Designing a minibinder for an Aquidulcibacter NTF2 family protein

A tryptophan on a beta strand, accompanied by two phenylalanines, a glutamate and a lysine, marks the site studied here on a nuclear transport factor 2 (NTF2) family protein from Aquidulcibacter sp.

The target sequence is: MTKPMMPKRELGLIALGLSLVTSPVQALTQTTMPKVTIPPTAVVTTDVAEARAAVERYFAAVDSGSAKAVRATFLPSGRIEGNLPSGFVSWTADEFAARNFRGTPPSRSPEFRRQIEWVDVAGPKSVVRITTFLGNTQAPEYFLLFKVSGEWKIGLKVF

The starting minibinder, 63 residues long, is: MKIDKEDIKELMEIYNQPEEKAIKFLINVMLYADLDDLTKEQRKKVAKIMRKYGFSIPEELLK

Backbone model:
């Protein structure tokens, strides 16, 4: 006794579905990412860790209160830009370091914390996204870094 | 931590900003010491708020 009780309930599918079992399945799998023709930029796990470490060095430098340490985390051409209540600012790394760091570690609330959200590396270039928290208030920030002479340095910090 | 509504209101007034921007910028004010365009009295008020939330401002910036 055969099981012919497969009613053809597929009104719309159909006609389409039945005859296309082999072909449409291949077409659907073809919708996955096409092969990129651009040469891939190799991501080395040490580069990810090193770019992350460069941002961590920036955090330690800021928390030390040392202008010299903060400046050292930037390229010589490094800048910081962001929106303050007084308006948009754009500072060189030299200006930022001299302006904000007086040699004494800043006092911080225990609810002040930072989180590195992700690290993206493409050869000698990196973008690092962080969130700065003060309790339930948060501010996203971005670092654009370059590997120059074997060292990762900040070219632009955006806040 | 909750930031007191009175502190937010004071920051809104000092910086002439709507509440939503004042809240978002509070961290930036605390981190970047946005004091250059403020009067001496306004700097003292901002410093008091910053200290309440655990931040210090170098004394040189309050003069």
């Amino acid at each position: 006794m055969t099981k012919p009780m497969m009613p053809k309930r597929e009104l719309g599918l159909i006609a389409l579905g039945l005859s296309l079992v082999t072909s449409p399945v291949q077409a659907l799998t073809q919708t996955t990412m096409p092969k990129v023709t651009i040469p891939p930029t190799a991501v080395v796990t040490t580069d990810v860790a090193e770019a992350r470490a460069a941002v961590e060095r920036y955090f330690a430098a800021v928390d030390s209160g040392s202008a010299k340490a903060v400046r050292a985390t930037f390229l010589p051409s490094g800048r910081i830009e962001g929106n303050l209540p007084s308006g948009f600012v754009s500072w060189t790394a030299d200006e930022f370091a001299a302006r904000n760091f007086r040699g004494t570690p800043p006092s911080r609330s225990p609810e002040f914390r930072r989180q590195i959200e992700w690290v993206d590396v493409a050869g000698p270039k990196s973008v690092v996204r962080i969130t700065t928290f003060l309790g339930n208030t948060q501010a996203p920030e971005y670092f654009l870094l370059f590997k120059v002479s074997g060292e990762w340095k900040i070219g632009l910090k955006v806040f | 931590m909750k930031i007191d509504k009175e502190d937010i209101k004071e920051l809104m007034e000092i910086y002439n900003q709507p509440e939503e921007k004042a809240i978002k910028f509070l961290i930036n004010v605390m981190l970047y010491a946005d004091l250059d365009d403020l009067t001496k009295e306004q700097r003292k008020k901002v410093a008091k708020i910053m200290r309440k939330y655990g931040f210090s401002i170098p004394e040189e910036l309050l003069k």

All structures and outcomes here are computed predictions, untested by experiment. Each mutant is built on, and compared with, the best design so far, called the template.

Does D36S/Y53E outperform the template at binding? No, it is predicted to underperform. In the template, the binder's loop residue Asp36 forms a salt bridge with target Arg99, and Tyr53 in its third helix grazes target Ser109. The mutant cannot be placed reliably. Losing the charge pair may matter, but either replacement could be responsible.

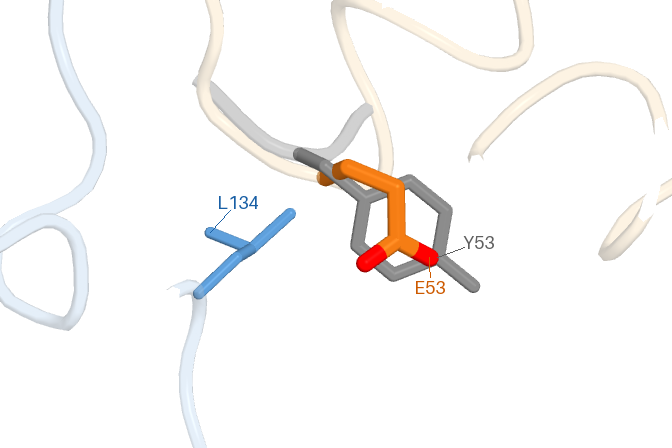
Y53E laid onto the template's pose near target Leu134, with the old side chain gray, the new one orange and the target blue. The close-ups each come from a single predicted structure, whose polar contacts are dashed; a bond that most other predictions lack is treated as absent in the text.

Is it true that L35V/L61I strengthens binding? No, predicted binding is essentially unchanged, and the template stays. Both binder loop positions skim target Arg99 before and after, so similar hydrophobic side chains seem interchangeable at this fringe.

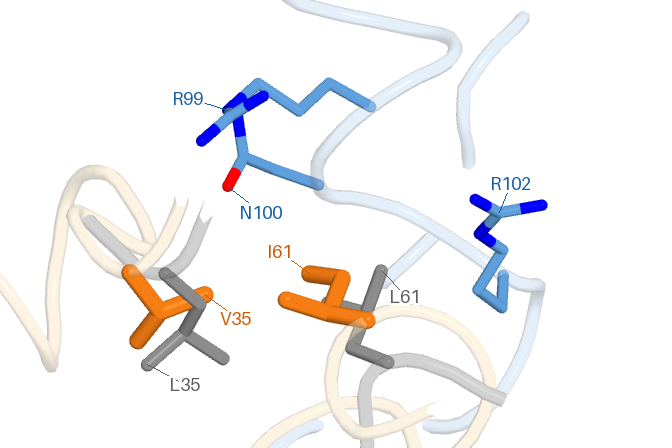
L35V and L61I with target Arg99, Asn100 and Arg102.

Does I3Y/Y32V improve complementarity with the target? No, modelled binding worsens. Binder Ile3, in a loop, has no steady contact. Tyr32, in the second helix, nestles against target Leu84, Trp91, Phe96 and Phe159 and hydrogen bonds to Glu141 and Lys157. Valine offers neither ring nor hydroxyl, which may be why no dependable pose emerges.

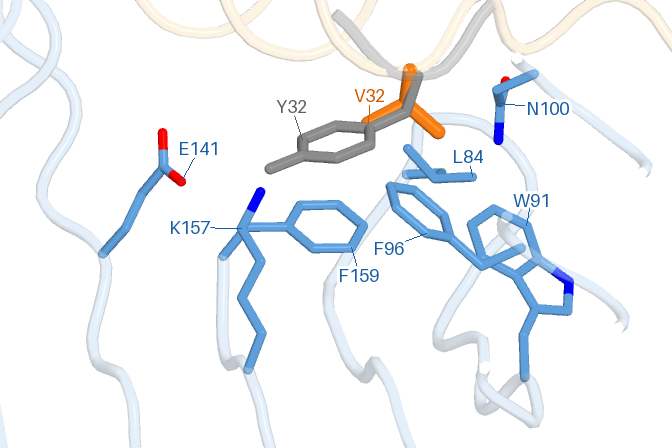
Y32V among target Leu84, Trp91, Phe96, Glu141, Lys157 and Phe159.

Does L31I/Y32R compromise recognition? Yes, recognition is predicted to suffer, and the pose becomes uncertain. Binder Leu31 rests on target Phe112 in the template, and isoleucine branches differently. Arginine in place of the neighbouring Tyr32 would bring positive charge toward target Lys157, plausibly a poor match.

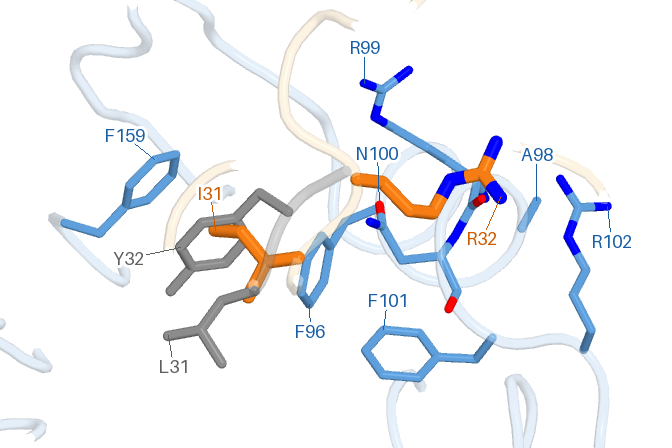
L31I and Y32R laid onto the template's pose near target Phe96, Arg99, Asn100 and Phe159.

Does K2E/I27T bind better than the template? No, it is expected to bind less well. The binder's loop residue Lys2 has no regular partner, whereas Ile27 in its second helix lies against target Leu134, Thr137, Gln138 and Ala139. Smaller, polar threonine probably covers this patch poorly, though no reliable pose shows it.

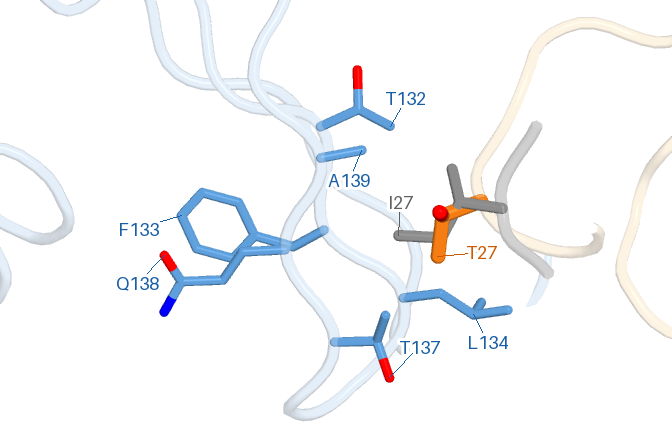
I27T beside target Leu134, Thr137, Gln138 and Ala139.

Is binding stronger with M1T/Y32A? No, computed binding gets weaker, with no trustworthy placement. Binder Met1 originally touches target Glu111 and Leu134. Threonine shortens that reach, while alanine would leave the tyrosine's aromatic pocket largely empty. Both losses may contribute.

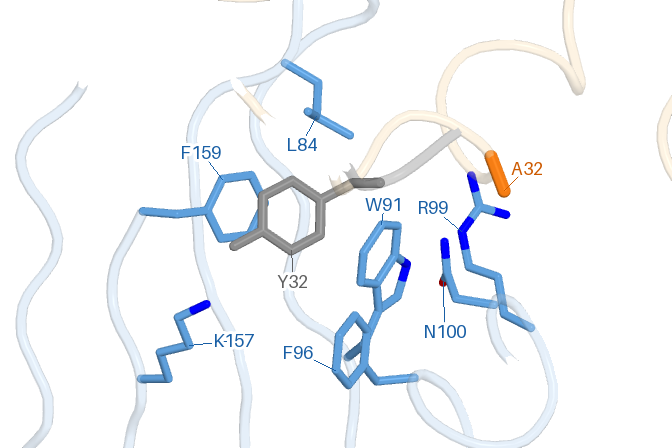
Y32A laid onto the template's pose amid target Leu84, Trp91, Phe96 and Phe159.

Does F25W/Y32F improve the fit? No, predicted binding worsens and the pose is unresolved. Binder Phe25, in the second helix, lies along target Asn83, Leu84 and Pro85, where tryptophan may be too bulky. Phe32 keeps the ring but lacks the hydroxyl for target Glu141 and Lys157. This hints that the hydroxyl matters without isolating it.

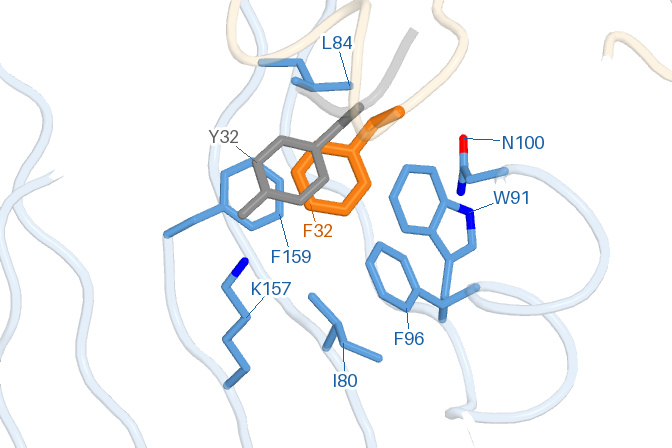
Y32F with target Leu84, Trp91, Phe96, Lys157 and Phe159.

Does D36Q/F55W impair recognition? Yes, it does in the model, which finds no convincing pose. Glutamine removes the charge that pairs with target Arg99. The binder's loop residue Phe55 fits against target Arg108, Phe112 and Leu134, and a larger ring might crowd them.

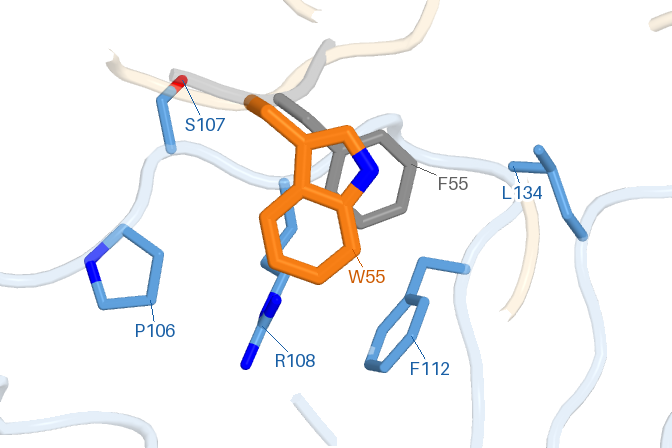
F55W near target Arg108, Phe112 and Leu134.

Does A33G/D37P outperform the template? Yes, it is predicted to bind far better, and it becomes the template. In this binder loop, Ala33's backbone hydrogen bond to target Arg99 gives way to Gly33's light touch on Asn100, while position 37 still grazes target Ser86. Elsewhere, binder Asn28 gains packing with target Pro85 and Tyr32 with target Glu141, and binder Ser56 pairs backbones with target Ser107. Flexible glycine and rigid proline may together settle the loop, but neither can be credited alone.

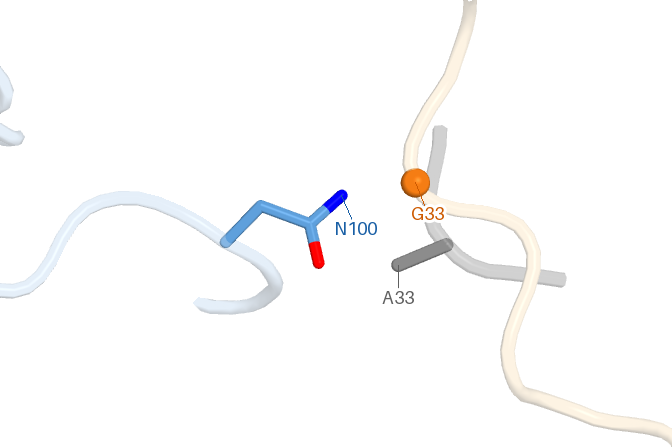
A33G next to target Asn100.

Is it true that D36G/L61M strengthens binding? No, modelled binding gets far weaker. Gly36 merely brushes target Pro85 and Ser86 instead of bridging to Arg99, and Met61 loses leucine's contact with target Asn100. The binder shifts, and its Tyr32 loses the hydrogen bond to target Glu141. Every removal of Asp36 so far accompanies a setback, suggesting that its charge helps.

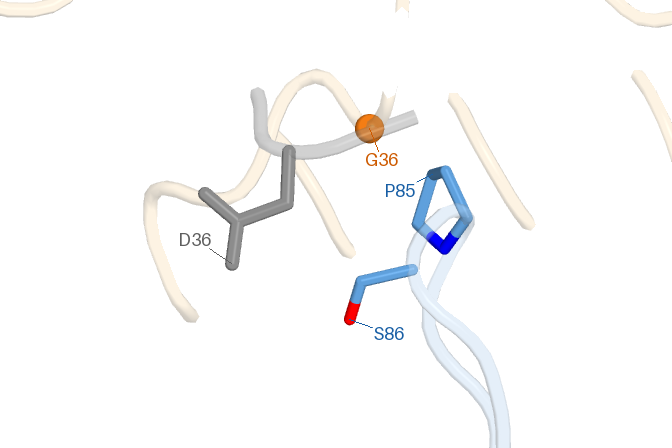
D36G near target Pro85 and Ser86, with the old binder laid onto the new pose.

Does Q17I/V29I improve complementarity? No, predicted binding worsens sharply. Neither binder position has a steady contact in the current template. Ile17, in a loop, reaches target Pro85, but Ile29 in the second helix finds no partner. The pose moves, and binder Met30 leaves target Leu134. Extra bulk in the helix is one possible cause.

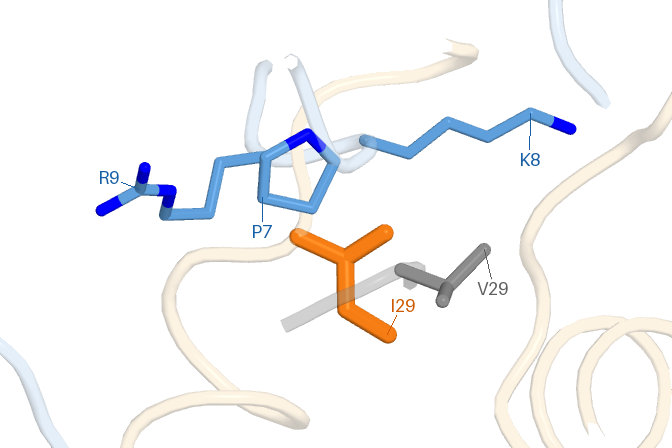
V29I with target Pro7, Lys8 and Arg9.

Does E10I/V29I compromise recognition? Yes, computed recognition declines. Position 10, in the binder's first helix, stays off the target. Ile29 now meets target Pro85, while binder Asn28 loses that contact and Met30 again leaves target Leu134. V29I is suspect after appearing in both setbacks, although it is never tested alone.

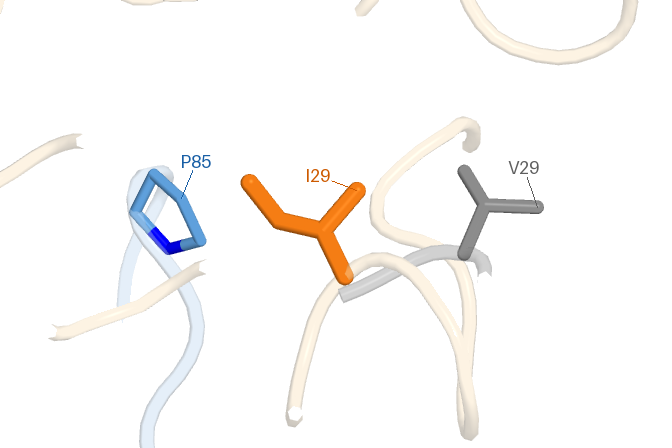
V29I beside target Pro85.

Does E10I/I23R bind better than the template? No, it is predicted to fall far short. Ile10 again makes no steady contact, and Arg23, replacing an unengaged isoleucine in the second helix, only skims target Thr137. The binder shifts, trading some packing contacts for others. These changes do not explain so large a drop.

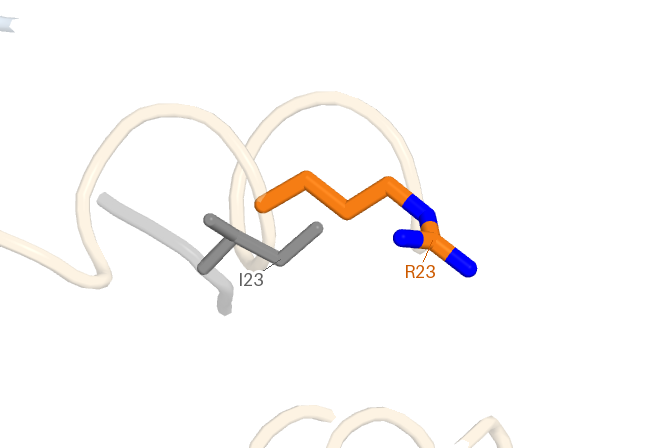
I23R with the old binder laid onto the new pose and no target residue close enough to draw.

Is binding stronger with K21F/F55L? No, it is expected to be far weaker, and the binder has no clear placement. In the template, Lys21 of the second helix just reaches target Pro85, while binder Phe55 contacts target Arg108, Ser109, Phe112 and Leu134. With both tryptophan and leucine appearing in poorer mutants, that spot may prefer phenylalanine's size and shape.

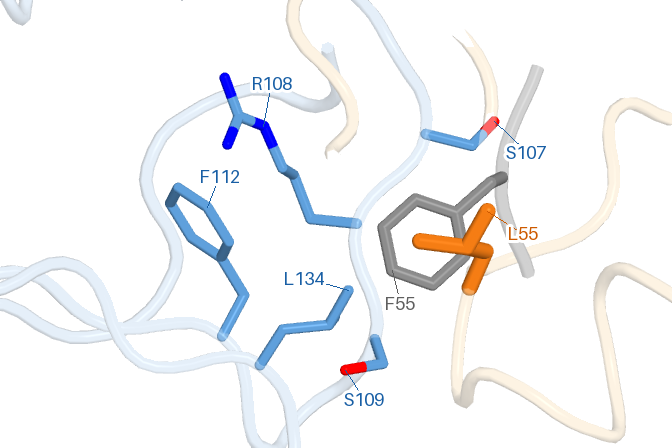
F55L among target Arg108, Ser109, Phe112 and Leu134.

Does L31P/E60D improve the fit? No, modelled binding is much worse, without a reliable pose. Binder Leu31 normally covers target Phe112 and Leu134, and proline probably distorts the helix right beside binder Tyr32. Aspartate also shortens the loop side chain that reaches target Arg102.

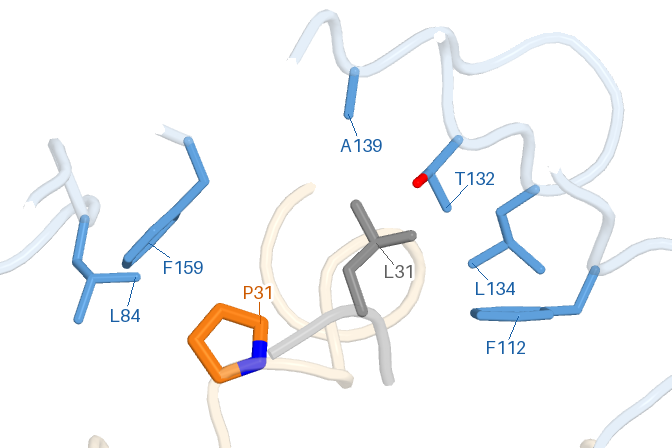
L31P laid onto the template's pose near target Phe112, Leu134 and Phe159.

Does Q17I/I23R compromise recognition? No, predicted recognition improves, and this mutant becomes the template. Ile17 lays a nonpolar side chain against the ring of target Pro85, where glutamine had no steady contact, and Arg23 grazes target Thr137. As the pose shifts, binder Met1, Tyr15 and Phe25 regain packing with target Glu111, Pro85 and Asn83, respectively. Each replacement also appears in a far poorer mutant, so its partner seems to matter, in ways the contacts do not fully explain.

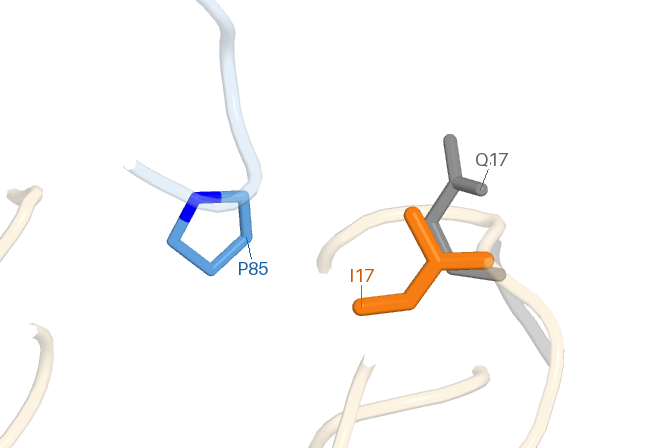
Q17I beside target Pro85, with the old binder laid onto the new pose.

Does I17V/S56E outperform the template? No, it is predicted to bind far worse. The shorter Val17 hardly reaches target Pro85. The binder's loop residue Ser56 hydrogen bonds to target Ser107 through both backbone and side chain, whereas Glu56 holds no steady contact, and binder Gly54 loses its bond to Ser107 too. Glutamate may be too long for this close pairing of loops, though both replacements could contribute.

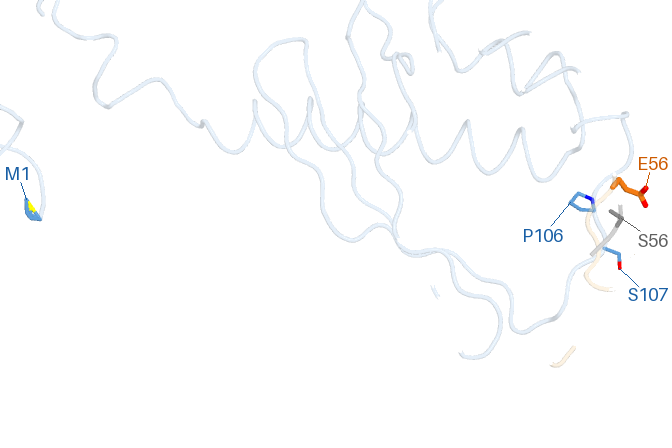
S56E near target Met1, Pro106 and Ser107.

The best design overall carries Q17I/I23R/A33G/D37P. It is predicted to bind far better than the start, and its interface is modelled with confidence.

Its sequence is: MKIDKEDIKELMEIYNIPEEKARKFLINVMLYGDLDPLTKEQRKKVAKIMRKYGFSIPEELLK

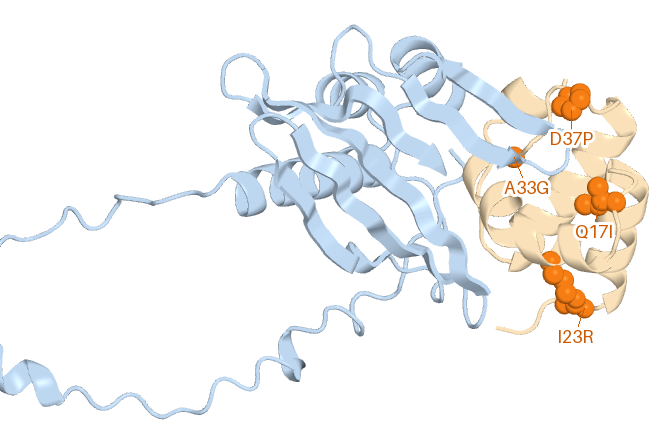
The final complex, with the target pale blue, the binder pale orange and the replaced side chains as orange spheres.

What does this target want from a binder? The predictions favor a helix that presents Tyr32, with its ring against target Leu84, Trp91, Phe96 and Phe159 and its hydroxyl toward Glu141 and Lys157. They favor hydrophobic Ile27, Leu31 and Phe55 on the binder to cover the patch around target Phe112 and Leu134, and Tyr15, Ile17, Phe25 and Val29 to surround target Pro85.

In the binder's loops, they favor Gly33 together with Pro37, Asp34 hydrogen bonding to target Ser86, acidic Asp36 and Glu60 facing target Arg99 and Arg102, and small Gly54 and Ser56 alongside target Ser107. Because replacements come in pairs, individual cautions remain inferences. The predictions argue against replacing binder Tyr32, removing the charge at 36, resizing Phe55, or placing threonine at 27, proline at 31, glutamate at 56 or isoleucine at 10 or 29.